# Substitutions in an antibody Fv against a CATRA-associated small protein

A glutamate projecting from a helix was the most distinctive residue of this site, with much of the antibody's CDR-H3 loop gathered around it. It belongs to the target, a CATRA-Associated Small Protein domain-containing protein from Micromonospora. Every structure and binding effect described here was computed by a predictive model, and none was measured.

Target sequence: MLMNDFGAPGPTEILQYAIDAVNDVGESTLTPEKWEKFVHYMSLMGAALDRGDLAEIQRCRQVIEALQSLHNKTEELPEVQKTRQSEWIREHSERLTERLEQAKAGKTPPAADPRR

Starting Fv: VH: EVQLVESGGGLVQPGGSLRLSCAASGFTISDAFMNWVRQAPGKGLEWVGEIEPGDDDPTTHYAESVKGRFTISRDDSKNSLYLQMNSLKTEDTAVYYCARTTYAARFYDDDDQRKDPWGQGTTVTVSS VL: DIVMTQTPLSLSVTPGQPASISCKSSQSLVSIVGNTNLNWVLQKPGQSPQRLIYEVSNRDSGVPDRFSGSGSGTDFTLKISRVEAEDVGVYYCMQYLIGITFGQGTKLEIK

The two are predicted to dock like this:
Amino acid sequence: MLMNDFGAPGPTEILQYAIDAVNDVGESTLTPEKWEKFVHYMSLMGAALDRGDLAEIQRCRQVIEALQSLHNKTEELPEVQKTRQSEWIREHSERLTERLEQAKAGKTPPAADPRR
Amino acid sequence: EVQLVESGGGLVQPGGSLRLSCAASGFTISDAFMNWVRQAPGKGLEWVGEIEPGDDDPTTHYAESVKGRFTISRDDSKNSLYLQMNSLKTEDTAVYYCARTTYAARFYDDDDQRKDPWGQGTTVTVSS
Amino acid sequence: DIVMTQTPLSLSVTPGQPASISCKSSQSLVSIVGNTNLNWVLQKPGQSPQRLIYEVSNRDSGVPDRFSGSGSGTDFTLKISRVEAEDVGVYYCMQYLIGITFGQGTKLEIK
């Protein structure tokens, strides 16, 4: 259990939950609209990390987790296709999880490069 | 062909209410981030709020200047977006646009999904 | 809130000459995931706004190649290599990282 005895996660747990959510959802299959929402919320999480806003990281994590839970409606629509993450999305999620791991370890995260 | 058409603008007194509509065609509105943007006479563009894609209880966001007074909603059966405006003030006088915002445009190969269409706007005048 | 500051606010250009519009954000728009959430929007006289450039430098379909966007971090530029009469209007930069915020607009006129 990653939560303390008072039911509120500490900073290390918040960062670990974010890493887990990005990895778990990134390895799933989602509709195009959900992939767009995944990318948007990863960007918000990255910005929150840059300013040390743990509450916003937690909020973004919860939204990302919700993308895969209880989503059977899209599987019932024949014209809507679920896909695995693209290489573009994988590269972005890997940059974010690397930065989250470094923050959890107390290290300076690498700078993002949009040309990559 | 992707289009957005606003309606419902008009003249209203301060403290009054008005409901704007935005009819979408050429795409499914519940699949998109949809926004309201306004432009006061002779002024620039000001974001009003956003509704996120999704079927159940979609999240909405608002500019601080309209929080608590304006509510964004969607009727998926009519493929339409709404802006309910309450407690209107003279500073709410503007042309109101609905628009789609694409956050991951590079993800799409299809120009129609990549576009960020805007409606023609509907005019709201709040005046005594 | 992220504040977007455009310069100049007004620009009068002889046809065929270049134009350059600067946009500065109060916070970096480059996230660690590699997205830079900055668009350029044009509102021609009597028309609705339309997106020209998405994610700093990507032209929308049908936008002439005389338009180019560049920049990173907090500093962004829209350039028109040779201004034509159809380019008149108000140009806005737009951030969409944390909420949505527009610059004040730059009115482009033909001299």

Numbering runs sequentially along each chain and follows no antibody scheme. The glutamate was target Glu36. In the starting model, heavy-chain Tyr108 and the backbone of heavy-chain Tyr103 hydrogen-bonded to it, while heavy-chain Phe33 and Ala104 rested against it. CDR-L1 covered a neighboring surface around target Met42, Ser43 and His92. Each trial was compared with the parent sequence, meaning the best design up to that point.

## 1. Heavy-chain Thr101Asn

Heavy-chain Thr101Asn was expected to reduce affinity, so the parent sequence stayed. This CDR-H3 threonine only grazed target Glu36, and the variant could not be placed reliably on the target. So faint a contact hardly explains the result. One possibility is that threonine's beta-branched side chain supported the loop's shape in a way that the more polar asparagine could not.

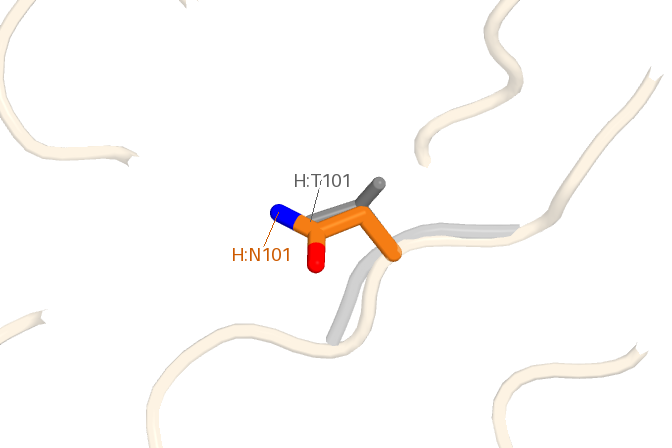
Heavy-chain Thr101Asn laid onto the parent's pose, with the old side chain gray and the new one orange; target residues, blue in these close-ups, are too distant to appear here. Here and below, any dashes link polar atoms that lie close in one sampled model; a bond that most other predictions lack is treated as absent in the text.

## 2. Light-chain Ile98Val

The predicted effect of light-chain Ile98Val was negative, and isoleucine was retained. From CDR-L3, it had just reached target Leu44, Ala47 and Arg51. The variant gave no dependable pose to compare. Valine keeps the branching but is one carbon smaller, so it may have been too short to cover this edge of the site.

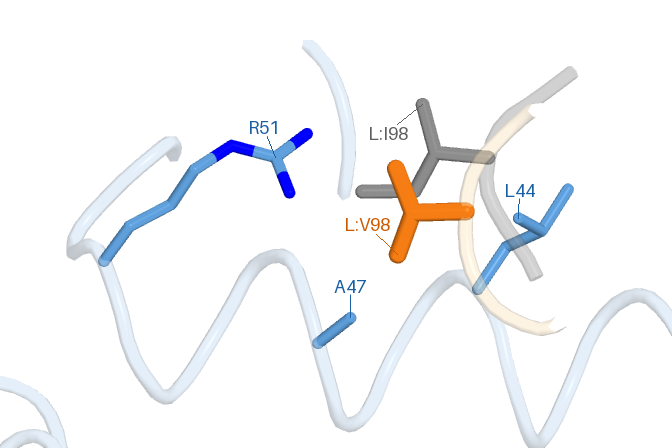
Light-chain Ile98Val with target Leu44, Ala47 and Arg51.

## 3. Heavy-chain Asp56Ser and light-chain Val33Ser

The variant combining heavy-chain Asp56Ser with light-chain Val33Ser was expected to be a weaker binder and was dropped. The aspartate, in CDR-H2, had no consistent partner on the target. The valine, in CDR-L1, sat against target Met42, Ser43 and His92, and its backbone hydrogen-bonded to that histidine.

The new binding mode was too uncertain to interpret. Replacing nonpolar packing surface with a small hydroxyl group is a plausible cost, but neither substitution was tried alone.

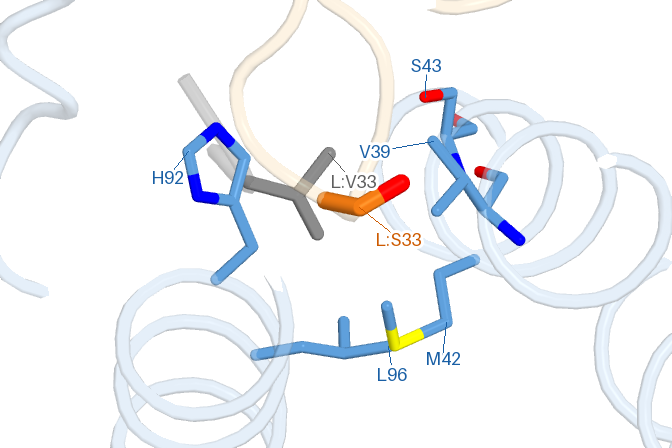
Light-chain Val33Ser laid onto the parent's pose, with target Val39, Met42, Ser43, His92 and Leu96.

## 4. Heavy-chain Ala104Phe and light-chain Asn37Leu

Together, heavy-chain Ala104Phe and light-chain Asn37Leu were expected to hurt, and neither was kept. The CDR-H3 alanine had fitted against target Glu36 and Val39, whereas the CDR-L1 asparagine made no lasting contact with the target. No trustworthy pose emerged for the pair. A phenyl ring may have crowded a space suited to a methyl group, or leucine may have disturbed the Fv internally. This trial could not separate those explanations.

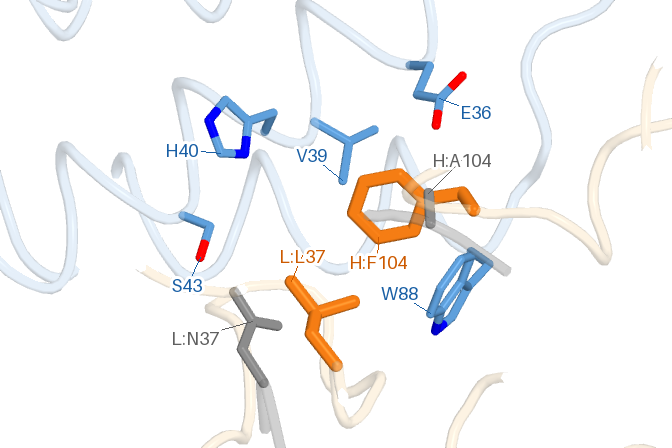
Heavy-chain Ala104Phe and light-chain Asn37Leu with target Glu36, Val39, His40, Ser43 and Trp88.

## 5. Light-chain Val33Pro

Light-chain Val33Pro was expected to enhance affinity and entered the parent sequence. The pose shifted, so that where valine had met target Met42, Ser43 and His92, proline lay against target Arg99. The backbone hydrogen bond from this position to the histidine disappeared.

Its neighbors rearranged too. Light-chain Ile32 left target Gly46 and Arg99 for Met42 and His92, and light-chain Val30 reached target Ala112. Proline's ring restricts the backbone, which may have favored a CDR-L1 shape that let the adjacent isoleucine take over much of valine's packing.

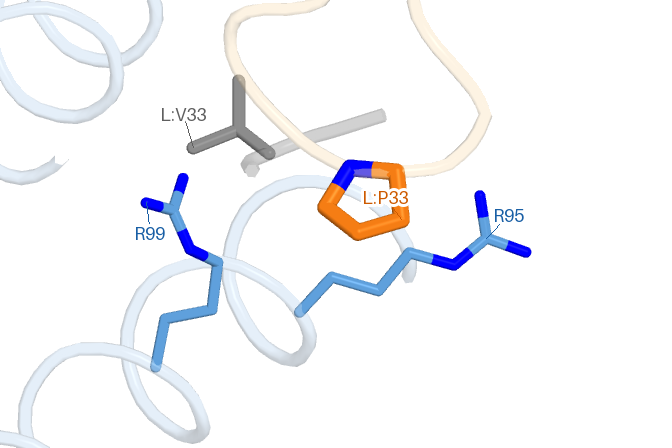
Light-chain Val33Pro with target Arg95 and Arg99, the old binder laid onto the new pose.

## 6. Heavy-chain Phe107Ile

With heavy-chain Phe107Ile, the Fv was expected to be a stronger binder, and the substitution was carried forward. The CDR-H3 phenylalanine had contacted target Pro32, Trp35, Ser86 and Ile89. Isoleucine kept Trp35 and Ile89, gave up the proline and serine, and added target Trp88. A compact aliphatic side chain probably nestled among these large hydrophobic groups more easily than a rigid, flat ring.

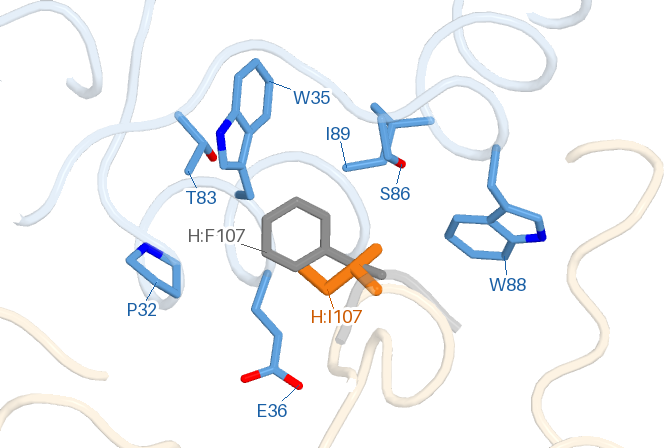
Heavy-chain Phe107Ile among target residues including Pro32, Trp35, Ser86, Trp88 and Ile89.

## 7. Light-chain Tyr96Thr

Light-chain Tyr96Thr had a negative predicted effect and was set aside. Both side chains at this CDR-L3 position only brushed target His40, but heavy-chain Tyr103 lost its packing against target Glu36 in the variant. That suggests an indirect effect, in which a small polar residue gave the nearby CDR-H3 loop less support.

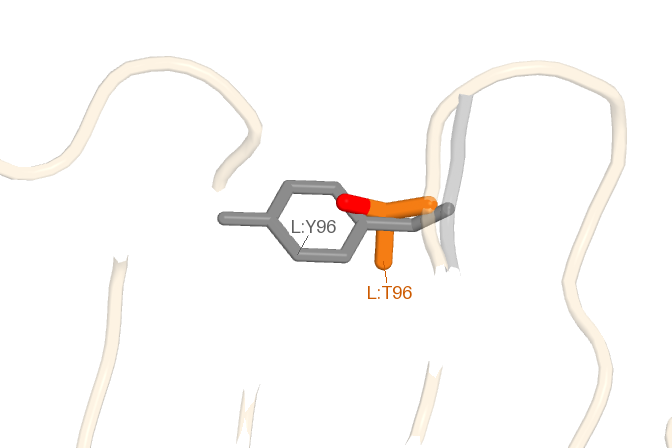
Light-chain Tyr96Thr, with no target residue near enough to be drawn.

## 8. Light-chain Tyr96Ile

Light-chain Tyr96Ile was expected to leave affinity about the same, so tyrosine stayed. The marginal contact with target His40 persisted, and light-chain Ile32 picked up packing against target Arg95. Taken with the threonine result, this suggests that the position needed some hydrophobic bulk, though not necessarily an aromatic ring.

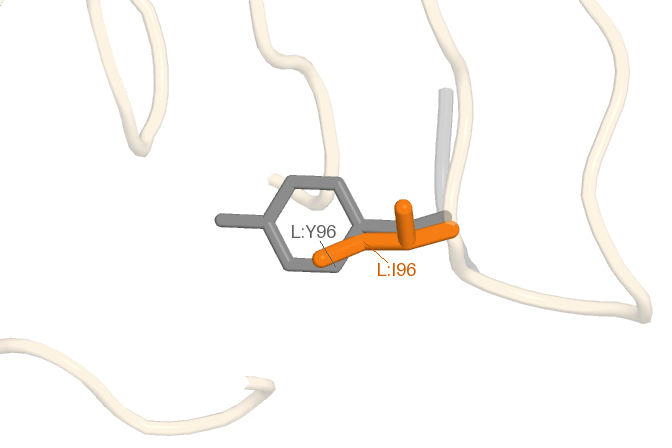
Light-chain Tyr96Ile, with no target residue within drawing distance.

## 9. Light-chain Gly34Ile

For light-chain Gly34Ile, the predicted effect was neutral, and the parent sequence was unchanged. The CDR-L1 glycine had formed a backbone hydrogen bond to target His92. Isoleucine instead leaned on target Glu91 and His92. There was apparently room for a side chain, but the added packing may only have offset the lost bond.

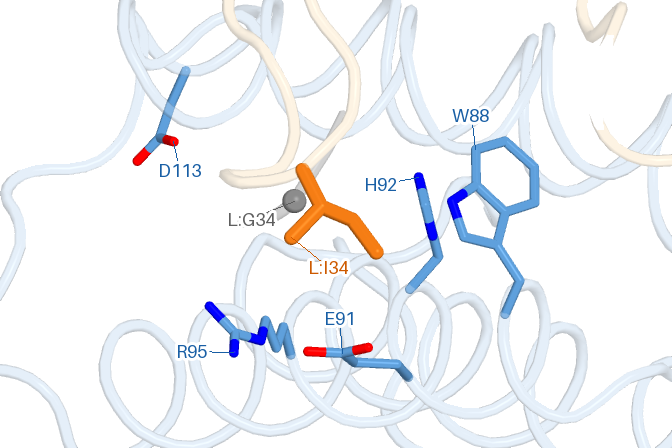
Light-chain Gly34Ile with target Trp88, Glu91, His92, Arg95 and Asp113.

## 10. Heavy-chain Thr101Ile and light-chain Val30Asp

Heavy-chain Thr101Ile combined with light-chain Val30Asp was expected to help, and both joined the parent sequence. The direct contacts were modest. The threonine no longer touched the target consistently, and isoleucine only skimmed target Glu36. In CDR-L1, valine's packing on target Ala112 gave way to a glancing contact between aspartate and target Asp50.

More changed elsewhere. Heavy-chain Thr102 gained a hydrogen bond to target Glu36, which lost its packing with heavy-chain Tyr103 and its bond to the backbone of heavy-chain Ala104. Heavy-chain Pro53 exchanged a backbone hydrogen bond to target Lys37 for packing on target Glu33, and light-chain Pro33 settled against target Arg99. The predicted gain may have come from this readjustment of the loops, but it cannot be assigned to either substitution alone.

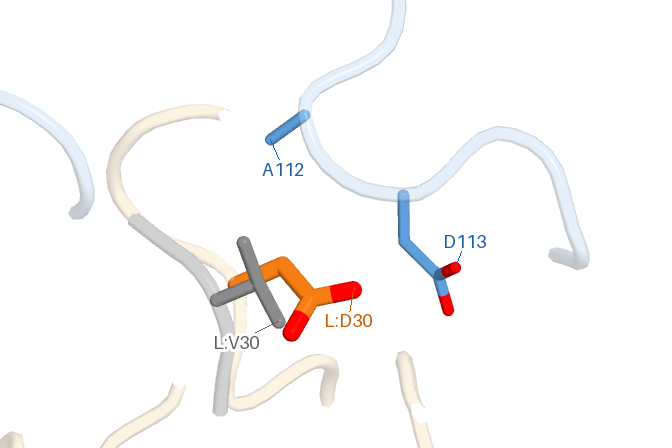
Light-chain Val30Asp with target Ala112 and Asp113.

## 11. Heavy-chain Tyr103Gly

Heavy-chain Tyr103Gly was expected to reduce affinity sharply and was rejected. This CDR-H3 tyrosine had rested on target His40 while its backbone hydrogen-bonded to target Glu36. The model found no convincing placement for the variant. Glycine removes the side chain and frees the backbone, so it probably both sacrificed the packing and loosened the loop around the glutamate.

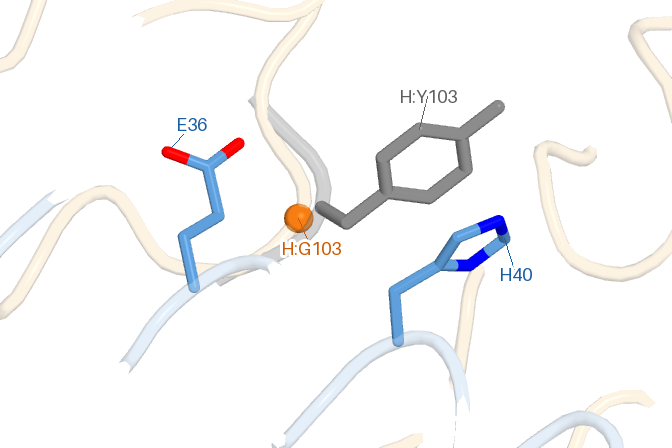
Heavy-chain Tyr103Gly laid onto the parent's pose, with target Glu36 and His40.

## 12. Heavy-chain Asp31Tyr

Heavy-chain Asp31Tyr was expected neither to help nor to hurt, and it was not adopted. The CDR-H1 aspartate lay against target Glu33, bringing negative charges together. Tyrosine kept the packing and removed the like-charge pairing. The repulsion may have cost little to begin with, perhaps because water screened it.

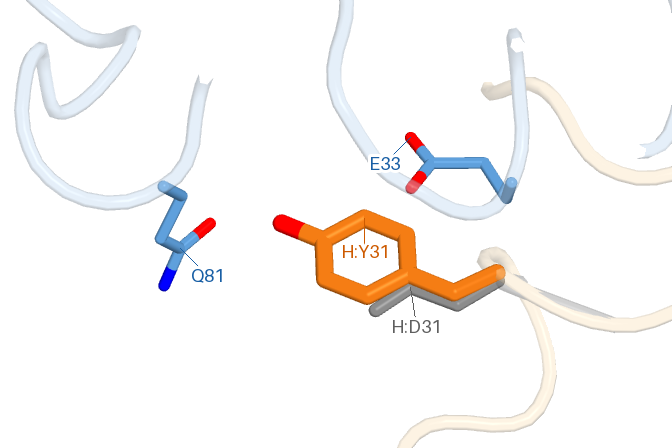
Heavy-chain Asp31Tyr with target Glu33 and Gln81.

## 13. Light-chain Ile98Leu

Predicted binding was essentially unchanged by light-chain Ile98Leu, so isoleucine remained. Leucine made the same faint contacts with target Leu44, Ala47 and Arg51. Elsewhere, heavy-chain Tyr108 gained packing on target Pro32, while light-chain Pro33 lost its packing on target Arg99. Since leucine matches isoleucine in size and the smaller valine had fared worse, bulk seemed to matter more here than the position of the branch.

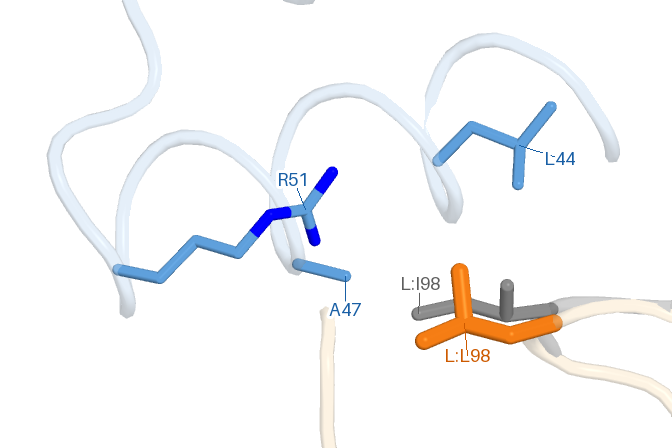
Light-chain Ile98Leu with target Leu44, Ala47 and Arg51.

## 14. Heavy-chain Tyr103Lys and Ile107Leu

The variant with heavy-chain Tyr103Lys and Ile107Leu was expected to bind about as well as the parent sequence, which was kept. Lysine preserved the backbone hydrogen bond to target Glu36 and the contact with target His40, and also packed against the glutamate. Leucine retained isoleucine's contacts with target Trp35, Glu36, Trp88 and Ile89 and added Val39. Heavy-chain Pro53 regained its backbone bond to target Lys37, while heavy-chain Thr102 lost its bond to target Glu36.

Lysine's long aliphatic stem may have stood in for the ring as glycine could not, although opposing effects of the two substitutions could also have canceled.

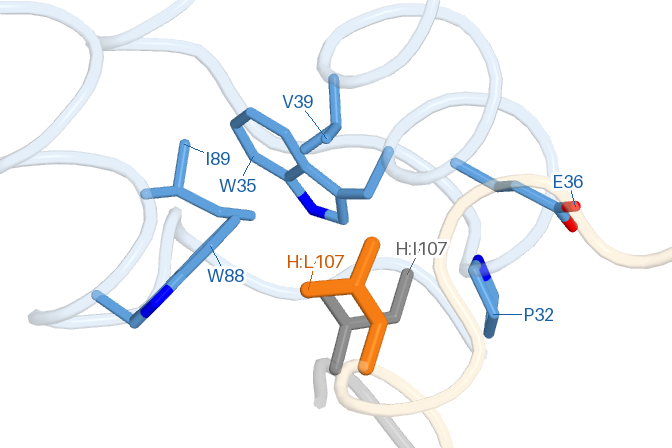
Heavy-chain Ile107Leu with target Pro32, Trp35, Glu36, Val39, Trp88 and Ile89.

## The resulting design and what the predictions favor

The best design came from trial 10 and was expected to be a far stronger binder than the starting Fv. It carried heavy-chain Thr101Ile and Phe107Ile with light-chain Val30Asp and Val33Pro.

Final Fv: VH: EVQLVESGGGLVQPGGSLRLSCAASGFTISDAFMNWVRQAPGKGLEWVGEIEPGDDDPTTHYAESVKGRFTISRDDSKNSLYLQMNSLKTEDTAVYYCARITYAARIYDDDDQRKDPWGQGTTVTVSS VL: DIVMTQTPLSLSVTPGQPASISCKSSQSLDSIPGNTNLNWVLQKPGQSPQRLIYEVSNRDSGVPDRFSGSGSGTDFTLKISRVEAEDVGVYYCMQYLIGITFGQGTKLEIK

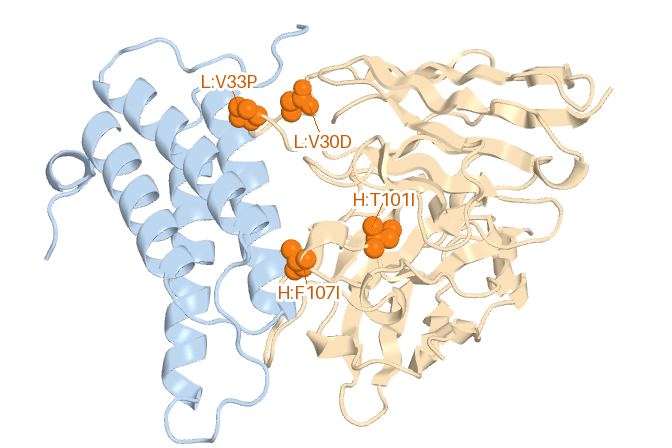
The whole final complex, with the target pale blue, the binder pale orange and the side chains that differ from the start as orange spheres.

In this confidently modelled interface, the predictions favored surrounding target Glu36 with hydrogen bonds from heavy-chain Thr102, Tyr108 and the Tyr103 backbone. Heavy-chain position 103 appeared to need a side chain long enough to lie on target His40, and position 107 suited a branched aliphatic residue against target Trp35, Trp88 and Ile89. Heavy-chain Phe33 covered target Glu36, Lys37 and His40, while heavy-chain Glu52 formed a salt bridge with target Lys37 and a hydrogen bond to Tyr41, though neither binder residue was varied.

The predictions also favored light-chain Pro33 beside target Arg95 and Arg99, with light-chain Ile32 supplying hydrophobic packing on target Met42, His92 and Leu96. The small polar light-chain Ser31 and Asn35 hydrogen-bonded to target Ser43. Light-chain positions 96 and 98 seemed to need hydrophobic bulk despite their slight contact with the target.

Above all, the predictions argued against glycine at heavy-chain 103. They also disfavored asparagine at heavy-chain 101, threonine at light-chain 96 and valine at light-chain 98. Phenylalanine at heavy-chain 104 and serine at light-chain 33 remained suspect, although each was tried only alongside another substitution.